Q: What surface of the target, a head-tail adaptor protein from Sphingomonadales, does this minibinder cover?

Target sequence: MKAGPRDDLITFQRYKQTENSFGEPEDADEPTAIGEAYAEVIYGKGSERREAAKESAKVPATFRVRANTLTRSIRTGDQIAFDGAVWDIESNVPLDRDGREITATRLS

Starting binder: QHPLTKNSQRKVEEFGRIRSLDEQAYLVRKAYARGFNLLLYHMYRAASQSDSEVSREARALILRLVDERRGEMSAGMRELMAELQ

This is the structural model for those sequences.
């Protein structure tokens, strides 16, 4: 795969599991950084979606990164720290042979 | 008293603001997939603050999922979930 310029540094973060008072799993209060990647960041889909996203609390974006052990391990429940914001990850799919395409929405 | 972590509390608050059945169901199924039974309990409680069709459908989904998993829960969690009848 040939990605566009991947010139934005992003940080992946994950909530460690903790035990609640029932001894059952729950996310910890704060996430832990689990690694960084350079990404091509693509906001929304087309002008109509970008305009709607600007007016809503949830801004979608796509992060295209090189495939490696870290980026293949990213799943829903993980987050991206980028551009002064935190992004909830919604999907992580292959992009050609050597990349990943990760979709996320910005928390407001 | 059954406190949630800060992140889980945020998810319950987000869930309570959603007016879309599909979006509520998505959040419920994510909590279920992660095994977060206390989060499911609190989502049910949040949905119980409304008698809308969306809220009724969310409650029904949560009860069905809880029933599927009941044998995997701790005894204390099973007792807590029994309160949702």
């Amino acid at each position: 795969m040939k990605a566009g310029p991947r010139d934005d540094l992003i940080t992946f973060q994950r909530y460690k599991q903790t035990e609640n008072s029932f001894g059952e799993p729950e996310d910890a209060d704060e996430p832990t950084a689990i690694g960084e990647a350079y990404a091509e960041v693509i906001y929304g889909k087309g002008s109509e979606r970008r305009e709607a996203a600007k007016e809503s609390a949830k801004v979608p974006a796509t992060f295209r990164v090189r495939a490696n052990t870290l980026t293949r391990s990213i799943r829903t429940g993980d987050q991206i720290a980028f551009d002064g914001a935190v992004w909830d990850i919604e999907s992580n799919v292959p992009l050609d042979r050597d990349g990943r395409e990760i979709t996320a929405t910005r928390l407001s | 008293q059954h406190p949630l972590t800060k992140n889980s509390q945020r998810k319950v608050e987000e869930f309570g603001r959603i007016r879309s059945l599909d979006e509520q169901a998505y959040l419920v199924r994510k909590a279920y997939a992660r095994g977060f039974n206390l989060l499911l309990y609190h989502m049910y409680r949040a949905a119980s603050q409304s008698d809308s069709e969306v809220s009724r459908e969310a409650r029904a989904l949560i009860l069905r999922l809880v029933d599927e998993r009941r044998g995997e829960m701790s005894a204390g969690m099973r007792e807590l979930m029994a309160e949702l009848q």

A: Mainly an acidic stretch of strand and loop from the target's Tyr15 to Glu30, with aromatic Phe22 partway along. Every structure and binding outcome here comes from a prediction model, not from measurement.

Q: The first round is S74H/M77R. What do those residues touch?

A: Ser74 hydrogen-bonds to the target's Glu24, and Met77 lies against that glutamate and Phe22. The variant ranks lower and cannot be placed reliably. Histidine may crowd the site, or arginine may suit the aromatic contact poorly.

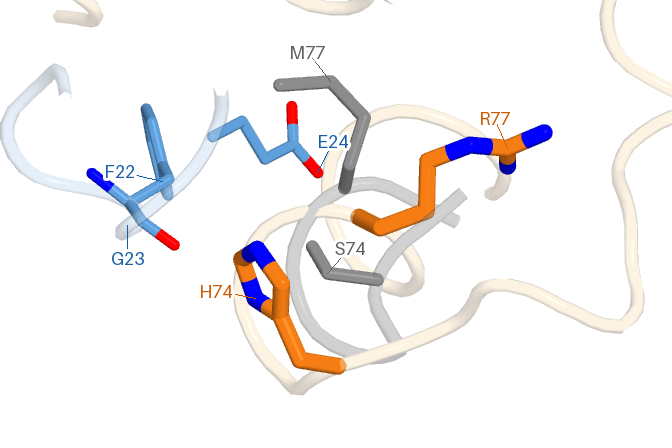
S74H/M77R near target Phe22 and Glu24, with old side chains gray, new ones orange and target residues blue. These views use one predicted model apiece and draw its polar contacts as dashes; the discussion ignores those that don't recur across predictions.

Q: And H2N/M77Y?

A: His2, like Met77, rests on the target's Phe22. Computed binding goes down, and the pose is again uncertain. A rigid tyrosine perhaps fits less easily than flexible methionine, though Asn2 could contribute.

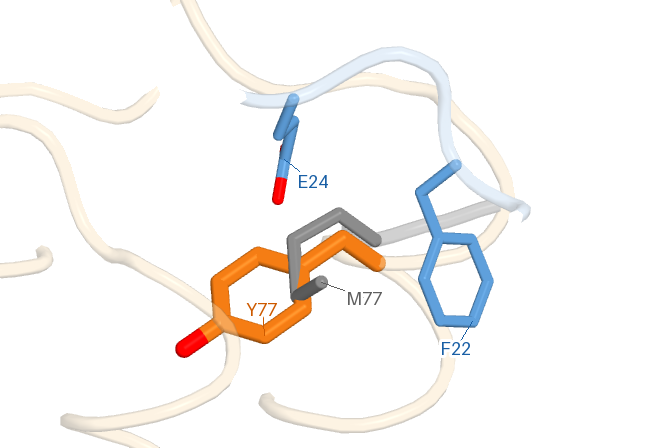
M77Y beside target Phe22 and Glu24.

Q: What about R34F/L38P?

A: Arg34 forms a salt bridge with the target's Asp27, while Leu38 contacts its Asn20 and Phe22. This is expected to be a much weaker binder, with no dependable pose. Phenylalanine cannot pair with a charge, and proline may distort helix 3.

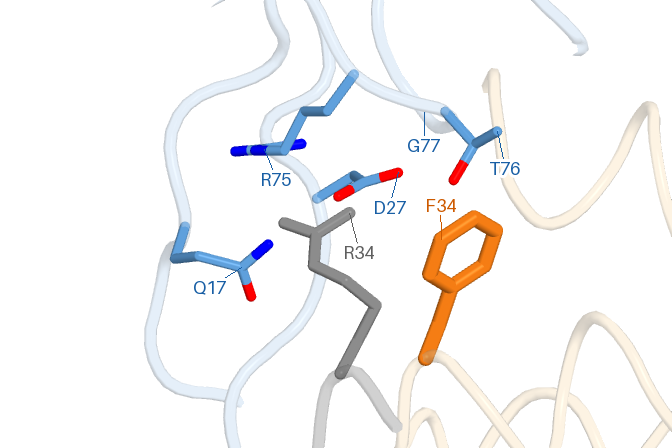
R34F with target Asp27, Arg75 and Gly77.

Q: How does E14D/Y26F fare?

A: Glu14 pairs with the target's Lys58, and Tyr26 only grazes its Glu90. The substitutions are predicted to be tolerated, ranking about level, and are not kept. Asp14 preserves the salt bridge, and Phe26 probably has little contact to lose in this pose.

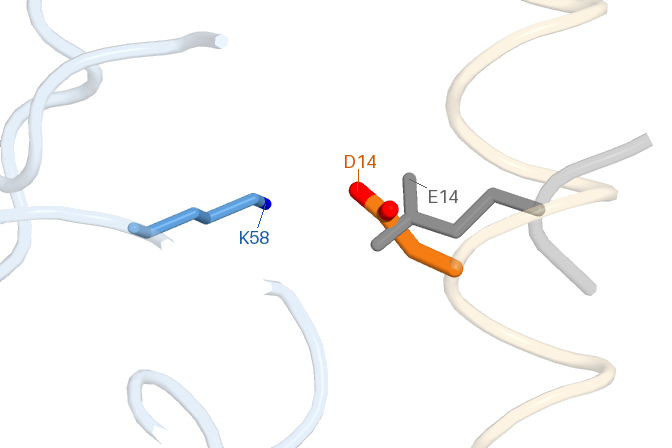
E14D beside target Lys58.

Q: What happens with N7H/F36H?

A: Asn7 hydrogen-bonds to the target's Tyr15 and Asp27; Phe36 lies over its Pro25, Glu26 and Asp27. Computed binding goes up, making this the parent sequence, the one later rounds build on. His7 retains the Tyr15 bond and leans on Asp27. His36 stays on Pro25 and adds a hydrogen bond to the target's Gln17. Rings that can also hydrogen-bond seem to suit this polar surface, though neither substitution is tried alone.

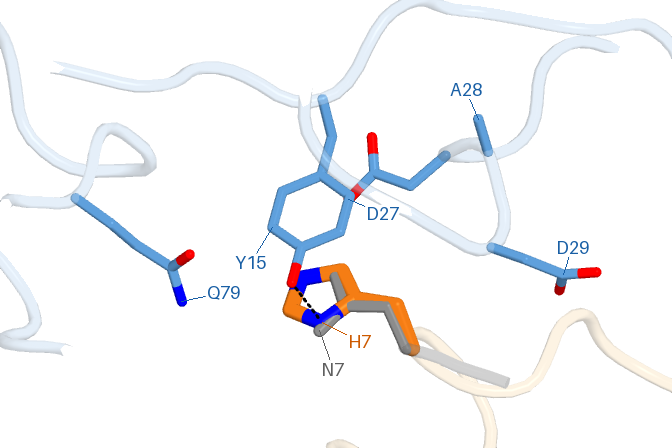
N7H among target Tyr15, Asp27 and Asp29.

Q: Next is H36A/N37F.

A: His36 has the contacts just described, and Asn37 hydrogen-bonds to the target's Glu24. The pair is predicted to be damaging. Ala36 loses Gln17 and scarcely reaches Pro25, while Phe37 bonds to Glu24 only through backbone. Removing polar side chains is the likely cost.

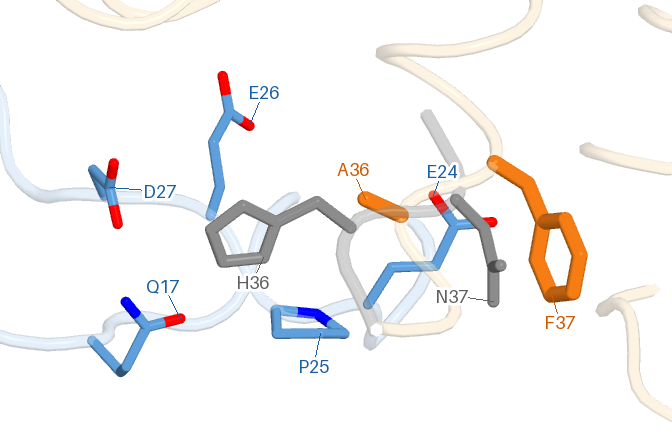
H36A/N37F near target Gln17, Glu24 and Pro25.

Q: What of H2N/R34K?

A: His2 sits on the target's Phe22, and Arg34 pairs with its Asp27, close to the similarly charged Arg75. The design ranks lower. Both contacts survive, so they explain little, although the binder's Ser74 loosens its hold on the target's Glu24.

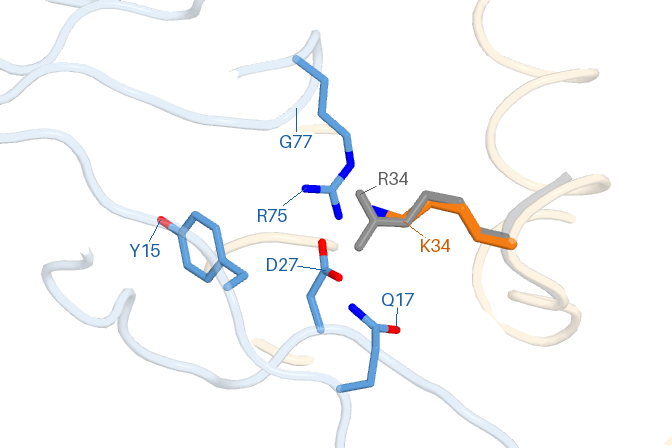
R34K near target Asp27 and Arg75.

Q: And E14D/N37Y?

A: Glu14 now just brushes the target's Lys58, while Asn37 bonds to its Glu24. The substitutions are predicted to destabilize the complex. Asp14 has no stable partner, and Tyr37 touches Glu24 without a hydrogen bond. Since E14D appeared in a tolerated pair earlier, Tyr37 is the likelier cause.

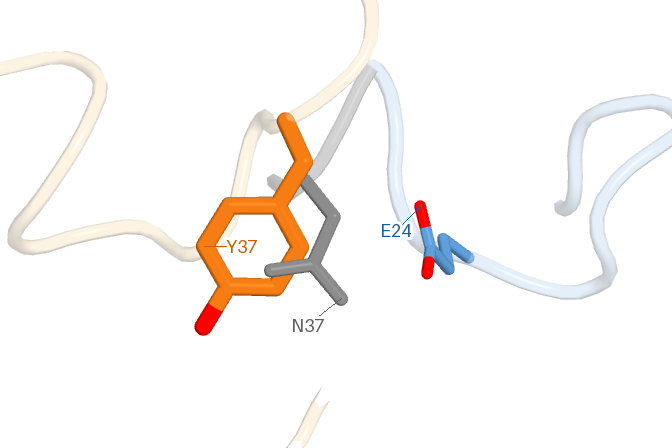
N37Y beside target Glu24.

Q: Then comes I18L/E23D/R69A.

A: None of those binder residues touches the target consistently. Computed binding goes up sharply, and this becomes the parent sequence. Asp23 hydrogen-bonds to the target's Ser56 and the backbone of Ala57, and forms a salt bridge with Lys58, as the binder's Asp22 now does too. Leu18 skims Ala57, and Ala69 contacts nothing. The shorter acid may let helix 2 settle against this second patch, but the three substitutions are never separated.

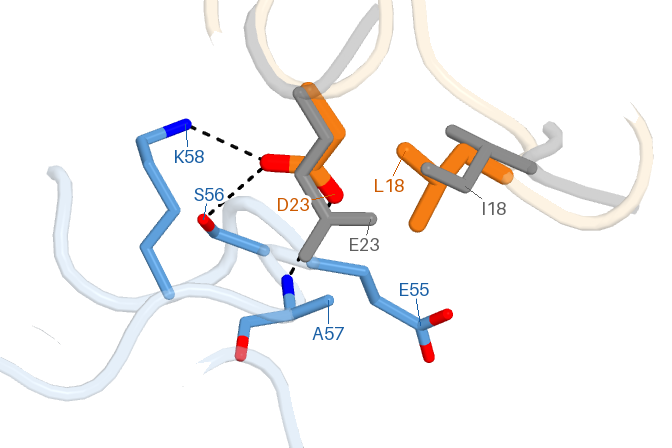
E23D and I18L near target Ser56, Ala57 and Lys58, with the old binder overlaid on the new pose.

Q: What does D23W/R34Q do?

A: Asp23 holds the target's Ser56, Ala57 and Lys58; Arg34 pairs with its Asp27 and touches Gly77. The variant ranks far lower. Trp23 reaches the target's Glu55 and lies on Lys58, but neither new residue makes a salt bridge, and the binder's Asp22 loses its own. Bulk apparently cannot replace those charge pairs.

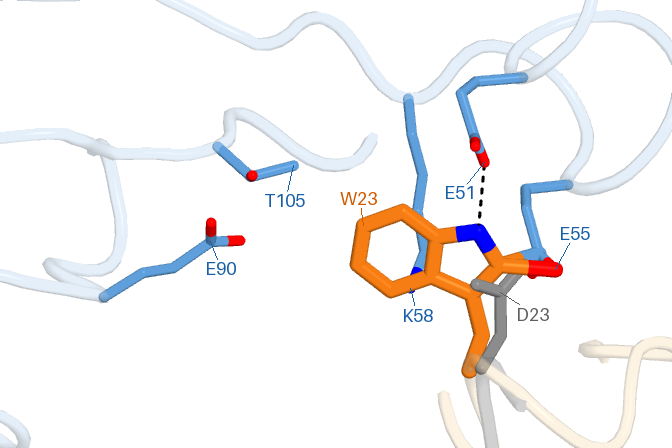
D23W near target Glu55 and Lys58, with the old binder overlaid on the new pose.

Q: How about Y26M/L80A?

A: In this parent sequence, Tyr26 nestles against the target's Lys58, Glu90, Thr105 and Leu107, hydrogen-bonding to Glu90. Leu80 touches its Phe22. The pair is predicted to be highly damaging. Ala80 still meets Phe22, but Met26 makes no lasting contact, suggesting that tyrosine's ring and hydroxyl matter once helix 2 is engaged.

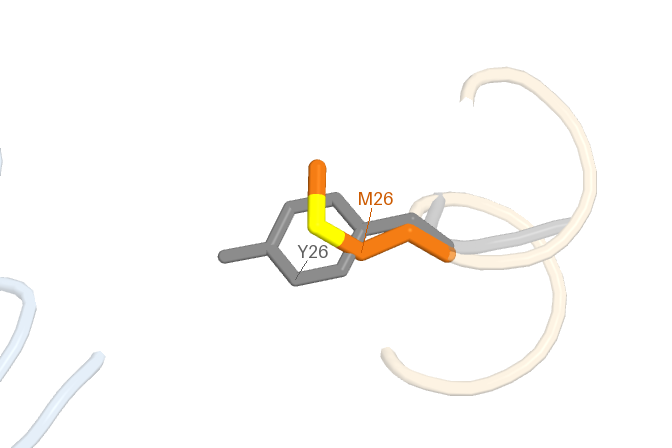
Y26M, with the old binder overlaid on the new pose and no target residues drawn.

Q: And H7I/S8I?

A: His7 hydrogen-bonds to the target's Tyr15, and Ser8 to its Glu26. This is expected to be a weaker binder. The isoleucines still touch those residues but cannot make the bonds, and the binder's Thr5 loses its bonds to the target's Glu26 and Asp27. This edge probably prefers polar partners.

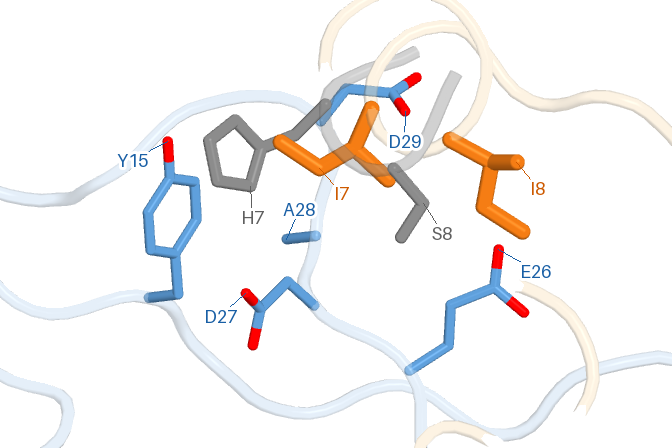
H7I/S8I along target Tyr15, Glu26 and Asp27.

Q: What about S20L/H36L/E72D?

A: Ser20 and Glu72 lightly touch the target's Glu55 and Glu24 respectively, while His36 engages its Gln17 and Pro25. Computed binding goes down steeply, leaving no trustworthy pose. Leucine's inability to bond to Gln17 is one possible cause among the three changes.

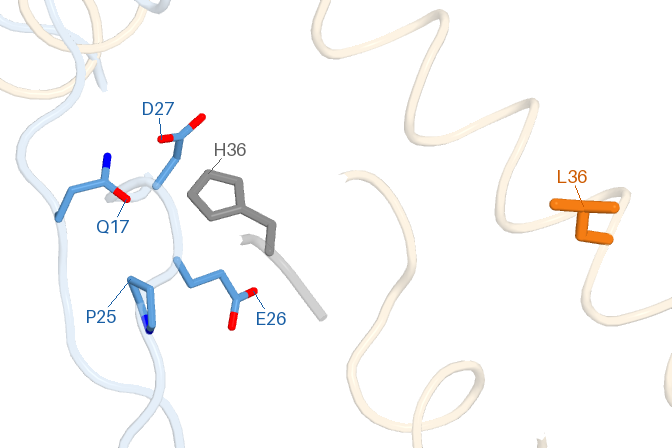
H36L near target Gln17 and Pro25, with the variant overlaid on the earlier pose.

Q: Next, D23S/S74R/G76E?

A: Asp23 grips the target's Ser56 to Lys58, Ser74 bonds to its Glu24 and the backbone of Phe22, and Gly76 grazes Phe22. The set is predicted to destabilize the complex severely, and its placement is uncertain. Losing the acid while crowding the serine's site could disturb both patches at once.

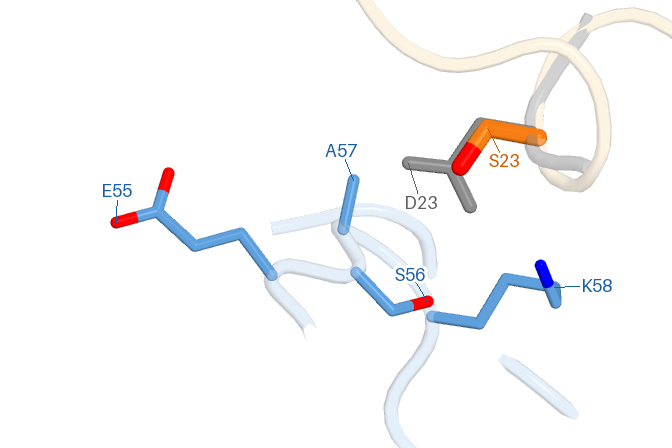
D23S near target Ser56, Ala57 and Lys58, with the variant overlaid on the earlier pose.

Q: How does S8T/R10I compare?

A: Ser8 bonds to and rests against the target's Glu26, and Arg10 bonds to the backbone of its Asp29. The variant ranks lower. Thr8 keeps the hydrogen bond with less packing, and Ile10 has no steady partner. Arginine's long polar reach may be what is missed.

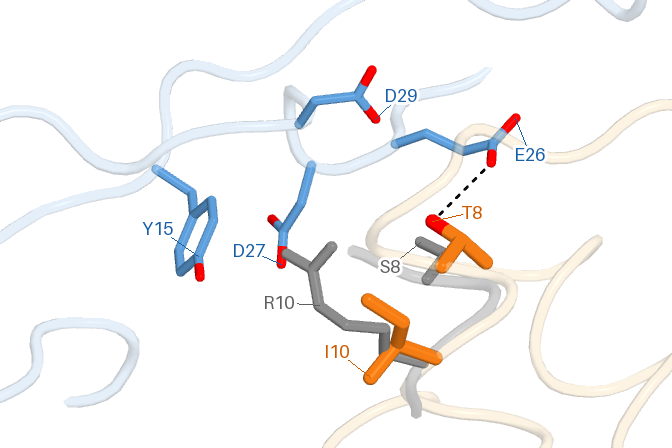
S8T/R10I near target Glu26 and Asp29.

Q: And T5S/Y26R/A31V?

A: Thr5 runs along the target's Glu26, Asp27 and Asp29, Tyr26 occupies the patch around its Glu90, and Ala31 makes no regular contact. A much weaker binder is expected. Ser5 keeps the hydrogen bonds but packs less, Val31 stays clear, and Arg26 hardly reaches Glu90. An opposite charge seems a poor replacement for the ring's packing.

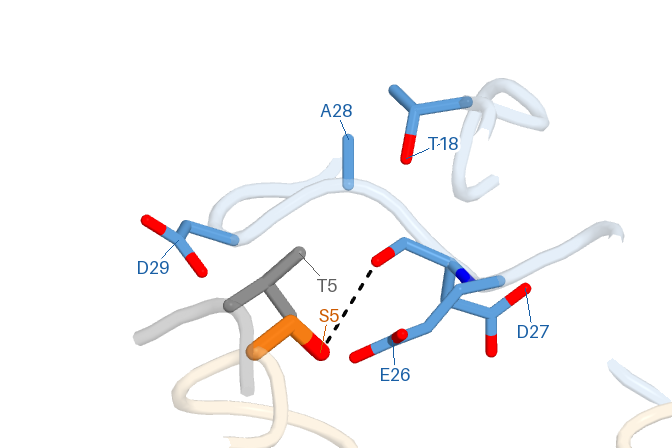
T5S beside target Glu26, Asp27 and Asp29.

Q: What follows from L18P/K30S/L80V?

A: Leu18 skims the target's Ala57, Lys30 forms a salt bridge with its Glu90, and Leu80 touches Phe22. Computed binding goes down a long way. Val80 stays on Phe22, but Pro18 and Ser30 have no stable contacts. The lost charge pair may be responsible, or proline may reshape the loop before helix 2.

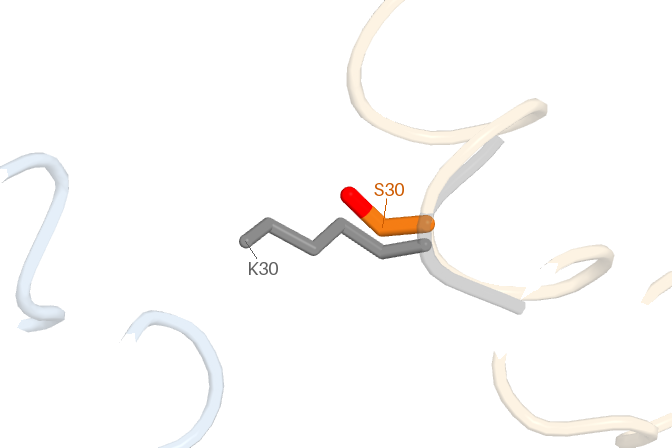
K30S, with the old binder overlaid on the new pose and no target residues drawn.

Q: What about K11N/G35E?

A: Lys11 pairs with the target's Asp88, and Gly35 barely meets its Pro25. The substitutions are predicted to be damaging. Asn11 loses the salt bridge, Glu35 adds no real contact, and the binder's Lys30 lets go of the target's Glu90. Shedding positive charge and adding an acid plausibly suits this acidic surface badly.

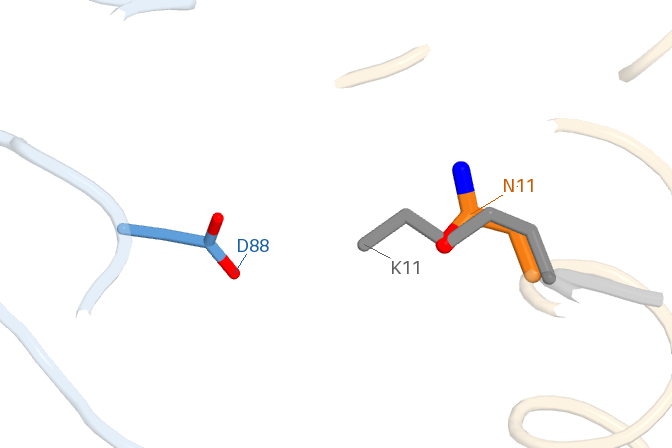
K11N beside target Asp88.

Q: Which design ranks highest overall?

A: The one carrying N7H/I18L/E23D/F36H/R69A. It ranks far higher than the start, and its interface is predicted with confidence.

Final binder: QHPLTKHSQRKVEEFGRLRSLDDQAYLVRKAYARGHNLLLYHMYRAASQSDSEVSREARALILRLVDEARGEMSAGMRELMAELQ

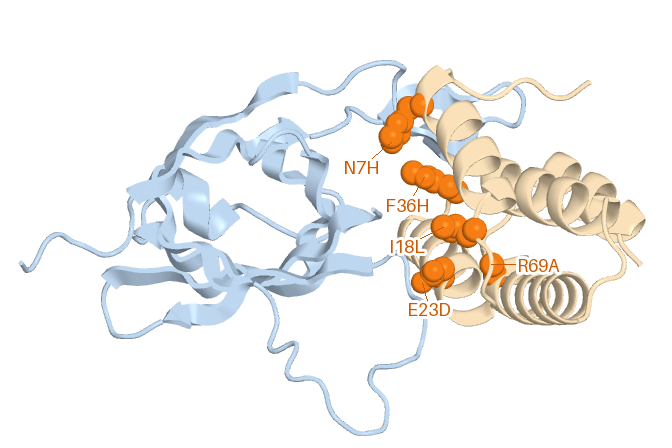
The final complex, target pale blue and binder pale orange, with side chains that differ from the start as orange spheres.

Q: So what does this target want from a binder?

A: Along its acidic stretch, the predictions favor polar partners: Thr5, Ser8 and Arg10 against the target's Glu26 to Asp29, histidines at 7 and 36 for its Tyr15 and Gln17, Arg34 for Asp27, and compact Asn37 and Ser74 for Glu24. The binder's His2, Leu38, Met77 and Leu80 cover the target's Phe22.

On the second patch, they favor aspartates at binder positions 22 and 23 facing the target's Lys58, Tyr26 lying across its Glu90, Thr105 and Leu107, and lysines at 11 and 30 for Asp88 and Glu90.

They disfavor hydrophobic replacements for hydrogen-bonding residues, bulk at 23, 37 or 74, losing the ring at 26 once it is engaged, removing salt bridges, and prolines at 18 or 38. Because the substitutions always come in groups, each single preference remains an inference.